Mutating a minibinder against a bacterial pyrophosphokinase

The target is 2-amino-4-hydroxy-6-hydroxymethyldihydropteridine pyrophosphokinase from Bacteroidota.

Target sequence: MQVPKLQTLFLSLGSNLGNREENLNQAIQLIRQNISTNLSISNIYETEPWGNLNQAGFLNLILKIENSSFVPHDILEKIQKIENELGRVRVEKWGERCIDIDIIYYDDLIINDARLVIPHPFVQERKFVLVPLADVAPDWVHPILQKTTLQMLQDCPDNGWIKVYERL

Starting minibinder, 77 residues: MSERQERVVELRWRLFREAQAAKLRLAAEEGTEPPASFPRRLARAMIRSPIRSEAELERAMREARRSPRRFFERVFR

Folding the sequences together gives this model.
């Protein structure tokens, strides 16, 4: 068996349907079970809803997973299974997904194939990614843009509000 | 080589912004309200689409402006 290369994985989790916080917690638990228990978790943030201010916003967080040994397409498969499991358990009339899990970075890998783009192509322009990413990796360097998380956040054109989510 | 990668990243972001603006214009014309999830659905559709090169992204940008329904049909398929 080959000795796996250990790499740092960043995942973005988002939910805007149902019990958003519970969806995030269940996704984290499935990630611990199927990918890794070596997690750093950002604060949970709420962001301004796009297009229609009367809709609930997304709750968003970033997971930093250290010492991952899976190849990137295996991570994608595991993520898709987790999204499907959580969406299928919540059988709704319209069948909408209650959780989104996206790969932001996998170390400094650059992948651009039919199913997988790493780094995530929109990370530099989205506060719902950059703000929680700064909690766990403020100095992480984007392998294409050669900017840190904090530099990208300073330059970010996203004018939507974002706030730390608080449970009542 | 890294300049070409940066250009593709920039063009993908510009297309993403253009397509979101086009969706808002179509929704206004149709008297509908787009779902708040549309940008995240669009991002995933763009990642999975065959639109990869600088030339392809520039053509897609023109299509999104001129024929947004056709652009969305292609990208969400």
């Amino acid at each position: 068996m080959q000795v796996p290369k250990l790499q740092t994985l960043f995942l973005s989790l988002g939910s805007n349907l149902g019990n958003r916080e519970e969806n995030l917690n269940q996704a984290i638990q499935l990630i611990r079970q199927n990918i890794s228990t070596n997690l750093s978790i950002s604060n949970i943030y709420e962001t301004e809803p796009w297009g229609n201010l009367n809709q609930a916003g997304f709750l968003n967080l970033i997971l930093k997973i250290e010492n991952s040994s899976f190849v990137p397409h295996d991570i994608l498969e595991k993520i898709q299974k987790i999204e499907n499991e959580l969406g299928r358990v919540r059988v709704e009339k319209w069948g909408e997904r209650c959780i989104d899990i996206d790969i932001i970075y996998y170390d400094d890998l650059i992948i651009n194939d039919a199913r997988l783009v790493i780094p995530h192509p929109f990370v530099q322009e989205r506060k719902f990614v950059l703000v929680p990413l700064a909690d766990v990796a403020p100095d992480w360097v984007h392998p294409i843009l050669q900017k840190t998380t904090l530099q990208m956040l300073q330059d970010c054109p996203d004018n939507g509000w974002i706030k730390v989510y608080e449970r009542l | 080589m890294s300049e070409r990668q940066e250009r593709v990243v920039e063009l993908r972001w510009r297309l993403f912004r253009e397509a979101q603006a086009a969706k808002l214009r179509l929704a206004a014309e149709e008297g509908t309200e787009p779902p708040a999830s549309f940008p995240r659905r669009l991002a995933r559709a763009m990642i999975r689409s065959p639109i990869r090169s600088e030339a392809e992204l520039e053509r897609a940008m023109r299509e999104a402006r001129r024929s947004p329904r056709r652009f969305f049909e292609r990208v969400f398929r």

All structures and binding effects described here are predicted by a model, not measured in a laboratory.

Round 1 applies R12→K and F38→H to the starting design, and computed binding goes down sharply. Originally, binder R12 hydrogen bonds to target N112, and binder F38 rests against target W50. Lysine offers fewer hydrogen-bonding geometries and histidine is more polar, so either could matter, but the variant cannot be placed reliably enough to tell.

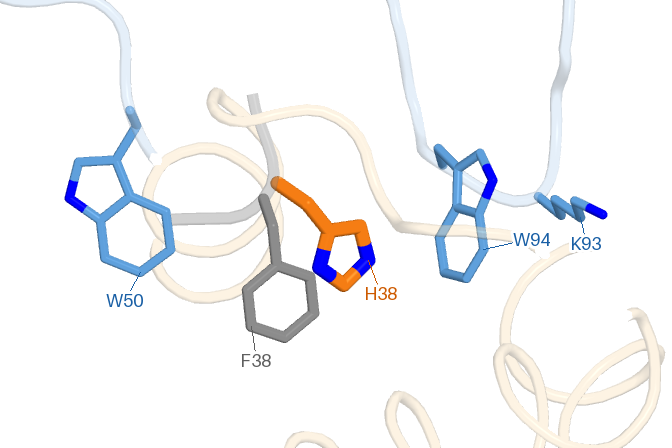
Binder F38→H near target W50, K93 and W94, with the old side chain gray, the new one orange and target residues blue. Each close-up shows one of several predicted models, with close polar atoms joined by dashes; only those that persist from model to model count as bonds in the text.

Round 2 tries L24→V and E33→M, bringing a large drop in computed binding. The new side chains still touch target W50 and N52, respectively, but methionine loses glutamate's hydrogen bond to N52. Hydrogen bonds from binder Q20 and P34 to target W50 and Q55 also disappear, suggesting a looser hold on this whole loop.

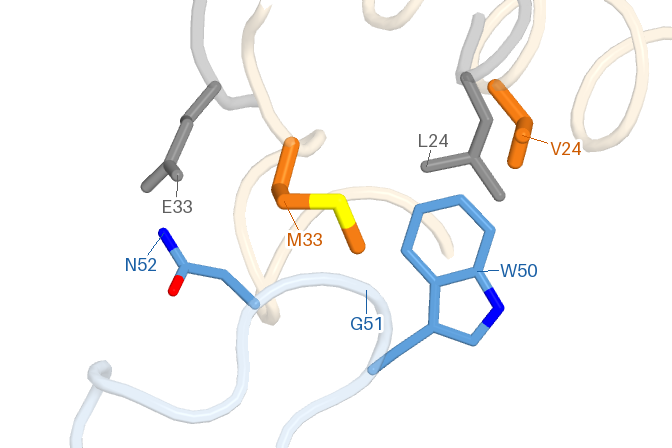
Binder E33→M and L24→V beside target W50, G51 and N52.

With P35→E and R44→E in round 3, computed binding falls steeply. Binder P35 only grazes the target, whereas R44, on helix 2, forms salt bridges with target E83, D100 and D102. No dependable arrangement emerges for the variant, but a glutamate facing those acids would plausibly be repelled.

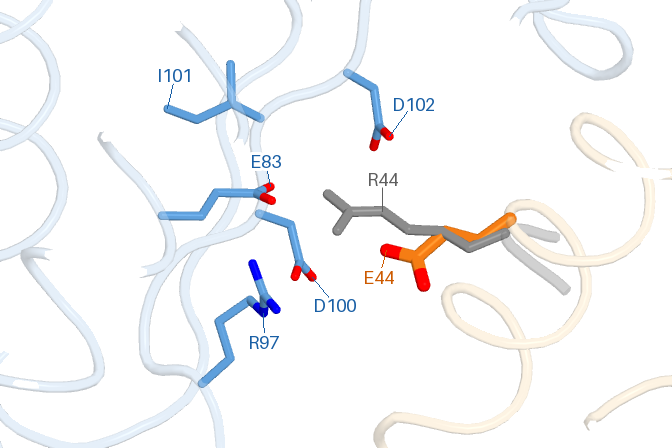
Binder R44→E, overlaid on the earlier design's pose, among target E83, R97, D100 and D102.

Round 4 combines Q5→L, W13→R and I47→F. Computed binding goes down. Binder L5 gains contact with target I110, and R13 forms a salt bridge with target E125. However, F47 trades target H120 for F122, while binder M46 loses its own contact with F122. The bulkier ring may displace its neighbor, though the effects cannot be separated.

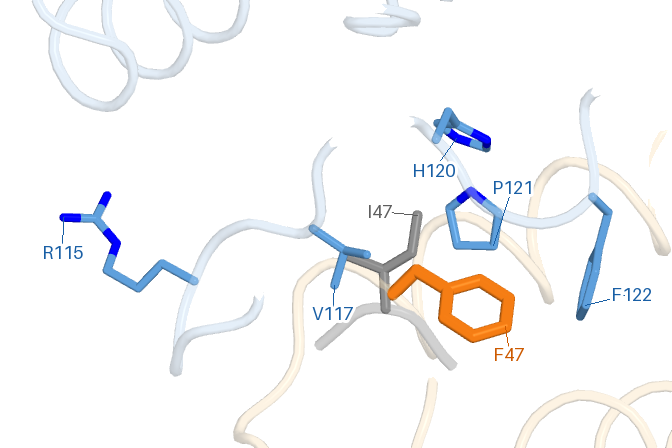
Binder I47→F with target V117, H120, P121 and F122.

In round 5, P34→S and R40→V send computed binding far down. In the running best, binder P34 lies against target W50, while R40 touches target F58 and F128 and hydrogen bonds to N60. The variant's placement is uncertain, but serine would loosen the binder loop, and valine lacks arginine's reach and polar tip.

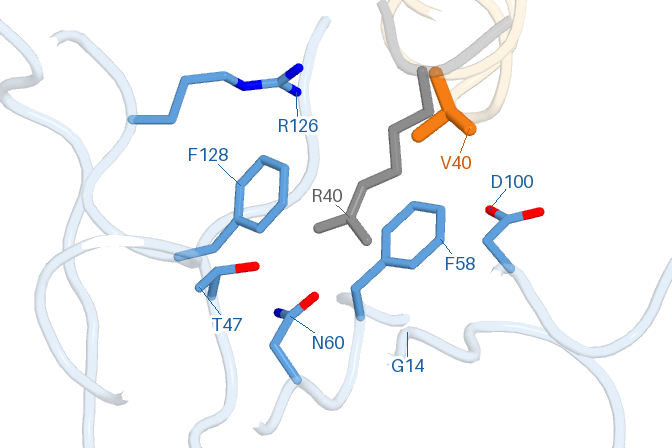
Binder R40→V, overlaid on the earlier design's pose, near target F58, N60 and F128.

Round 6 introduces E6→D, R40→K and R52→D, and computed binding drops a long way. Besides R40's contacts, this puts at risk E6's packing against target I144 and R52's hydrogen bonds to target N112, D113 and A114. No trustworthy complex shows what survives. Keeping a positive charge at position 40 is not sufficient in this combination.

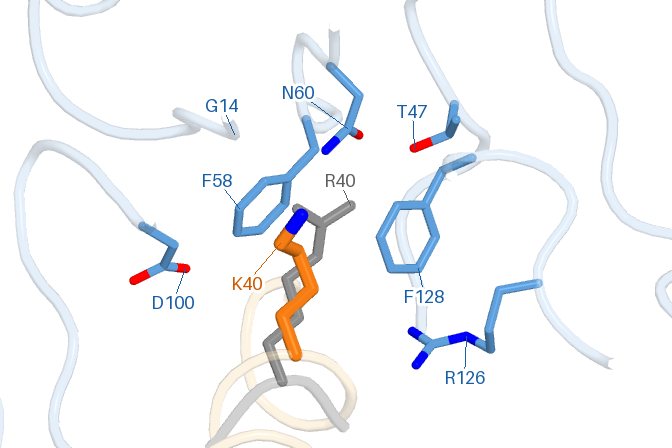
Binder R40→K near target F58, N60, D100 and F128.

Round 7 pairs E6→L with W13→L, and computed binding goes up. Both sit on binder helix 1. L13 gives up tryptophan's hydrogen bond to target E125 but packs against both E125 and F122, while L6 only brushes target I144 and L145. Elsewhere, binder M1, R48 and P50 gain packing as R52 loses hydrogen bonds. A better nonpolar fit may outweigh those losses. Both mutations enter the running best.

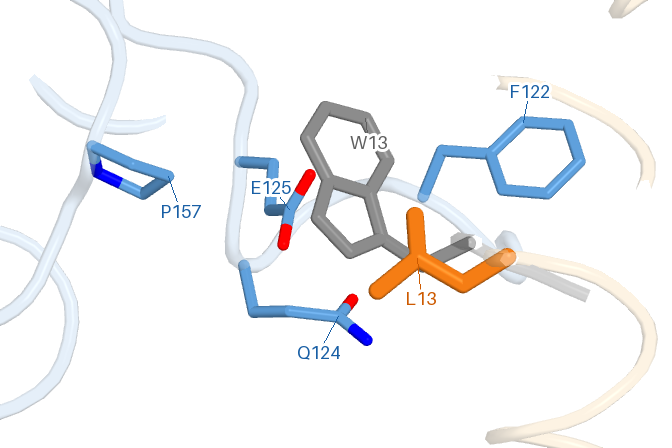
Binder W13→L beside target F122, Q124 and E125.

Round 8 tests L6→F, Q20→N and E33→K, which lower computed binding. Binder F6 and N20 make fuller contact with target L145 and W50, respectively, while position 33 loses its touch on target L53. Lysine may suit that spot poorly, but the contacts do not clearly explain the decline.

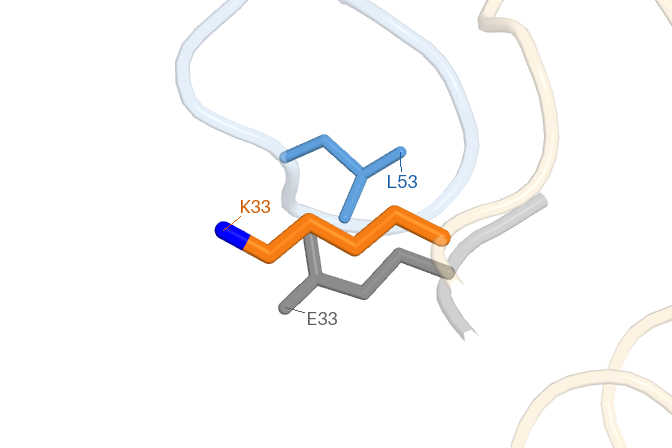
Binder E33→K near target L53.

After A43→L and S49→Y in round 9, computed binding is much lower. Binder A43 touches target F122, and leucine reaches H120 and P121 as well. Yet binder M46, R48 and P50 all lose contacts, and Y49 finds no lasting partner where serine skimmed target A114. The larger residue at 43 may wedge helix 2 away from the surface.

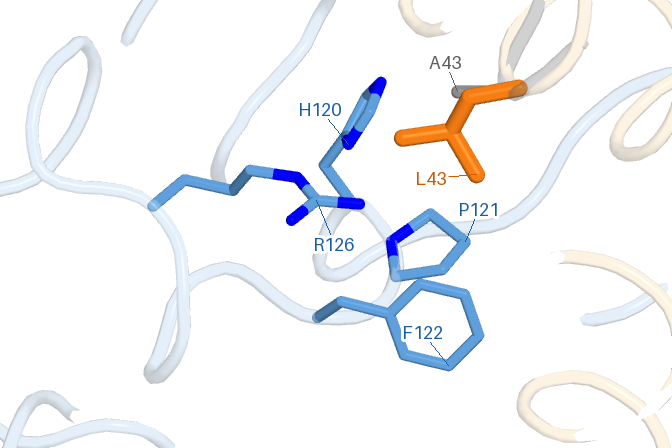
Binder A43→L with target H120, P121, F122 and R126.

Round 10 makes S37→E and R44→S. Computed binding goes down heavily. Binder E37 gains a hydrogen bond to target N16 but puts a negative charge beside target E96, serine's former hydrogen-bond partner. S44 loses the salt bridges to the target's acidic cluster. Binder R40 takes over some of them, apparently without compensating.

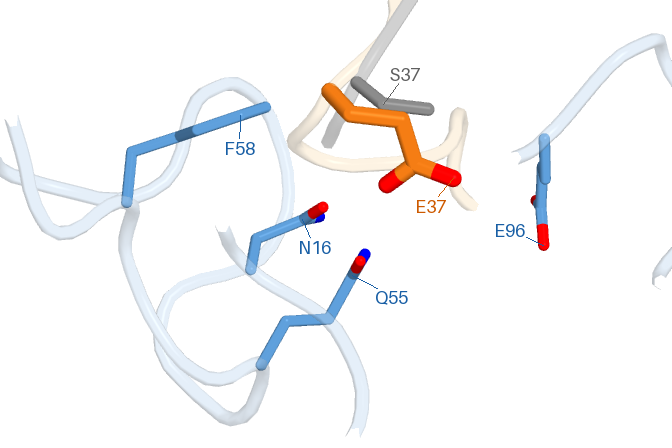
Binder S37→E among target N16, Q55, F58 and E96.

R44→L and R48→Y follow in round 11, with a steep fall in computed binding. Both binder arginines had formed salt bridges with target acids. Leucine scarcely reaches target D102, and tyrosine contacts target Q80 and R115 but supplies no charge. Acidic, small polar and nonpolar replacements for R44 have now all accompanied large losses, suggesting that its charge matters, although none was tested alone.

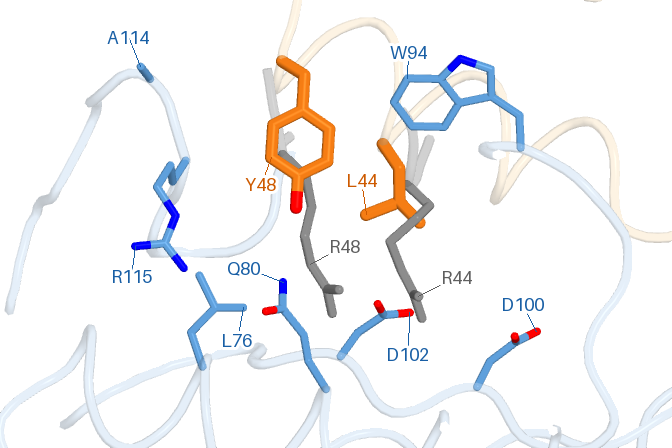
Binder R48→Y and R44→L near target Q80, D100, D102 and R115.

In round 12, R52→K and A64→V raise computed binding. In the binder loop, R52 had been resting against target N112 and D113; lysine hydrogen bonds to the D113 backbone and packs against A114. Position 64, on helix 3, has no persistent target contact before or after, so any contribution from valine is probably indirect. The running best takes both mutations.

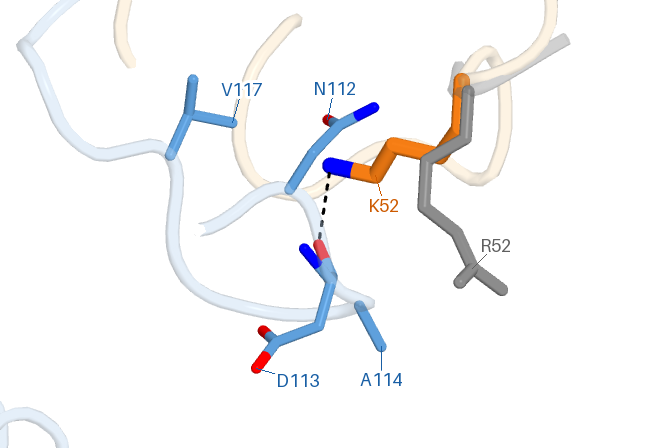
Binder R52→K beside target N112, D113 and A114.

Round 13 brings L24→Q and E33→Y, leaving computed binding essentially unchanged. Binder position 24 still meets target W50, and position 33 still meets target N52. These contacts seem to tolerate some changes in chemistry, although opposing effects could cancel. Neither mutation is kept.

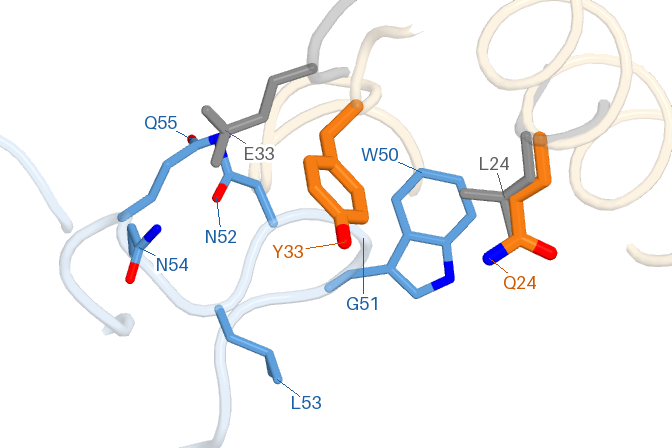
Binder E33→Y and L24→Q along the target loop from W50 to Q55.

Round 14 combines M1→V, F16→Y and F72→L, and computed binding rises. Binder Y16 preserves the ring's packing against target F122 and adds a hydrogen bond to target R126, a plausible benefit of its hydroxyl. V1 picks up target I144, while position 72 stays out of the interface. Credit belongs to the set, and all three join the running best.

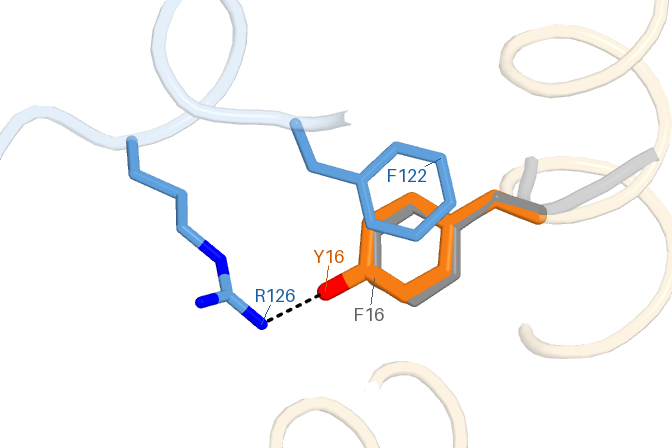
Binder F16→Y with target F122 and R126.

With E30→L and E33→R in round 15, computed binding goes down sharply. Binder E30 had no stable target partner, and E33 lay against target N52. The variant has no reliable placement, so the cause is unclear, though both positive residues tried at 33 accompany declines.

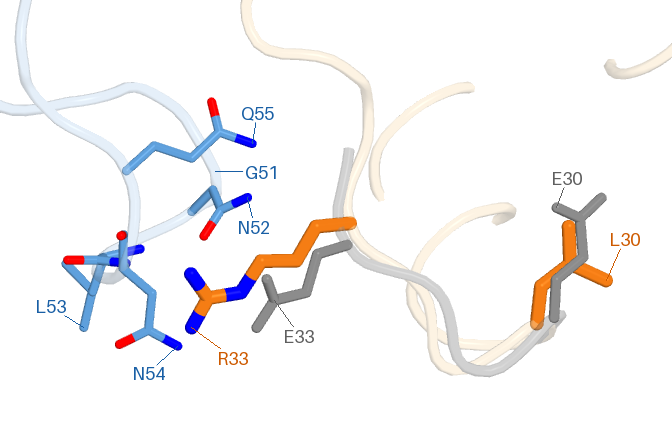
Binder E33→R and E30→L, overlaid on the earlier design's pose, near target N52, L53 and N54.

The overall best is the round 14 design, whose computed binding is far above that of the start. It carries M1→V, E6→L, W13→L, F16→Y, R52→K, A64→V and F72→L, and its interface is predicted with confidence.

Final sequence: VSERQLRVVELRLRLYREAQAAKLRLAAEEGTEPPASFPRRLARAMIRSPIKSEAELERAMREVRRSPRRFLERVFR

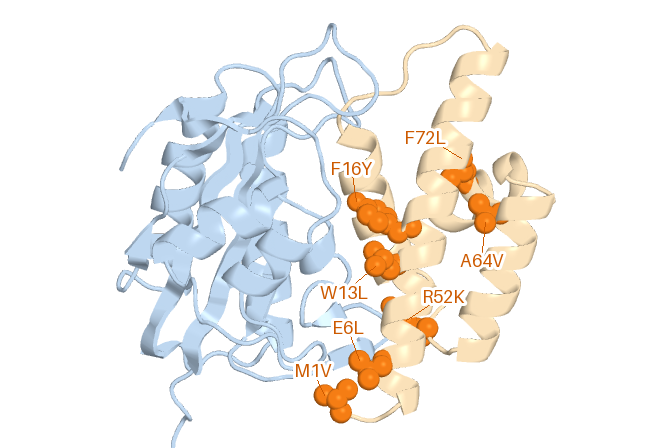
The final complex, with the target pale blue, the binder pale orange and side chains that differ from the start as orange spheres.

Because mutations always came in groups, this target's preferences at single positions remain inferences. Around target F122, the predictions favor snug nonpolar packing from binder L13, A43 and M46, plus a tyrosine at 16 that also reaches target R126. Binder I47 covers the neighboring target V117 and P121, and aliphatic residues at 1, 6 and 9 meet target I144. Target W50 is enclosed by binder Q20, K23, L24, P34, F38 and P39.

Among polar contacts, the predictions favor arginine at binder position 44 for the target's acidic cluster, arginine at 40 to span target F58, F128 and N60, and lysine at 52 against the target D113 backbone. They disfavor replacing R40 or R44, adding bulk at 43 or 47, placing an acid at 37 near target E96, and putting a positive charge at 33.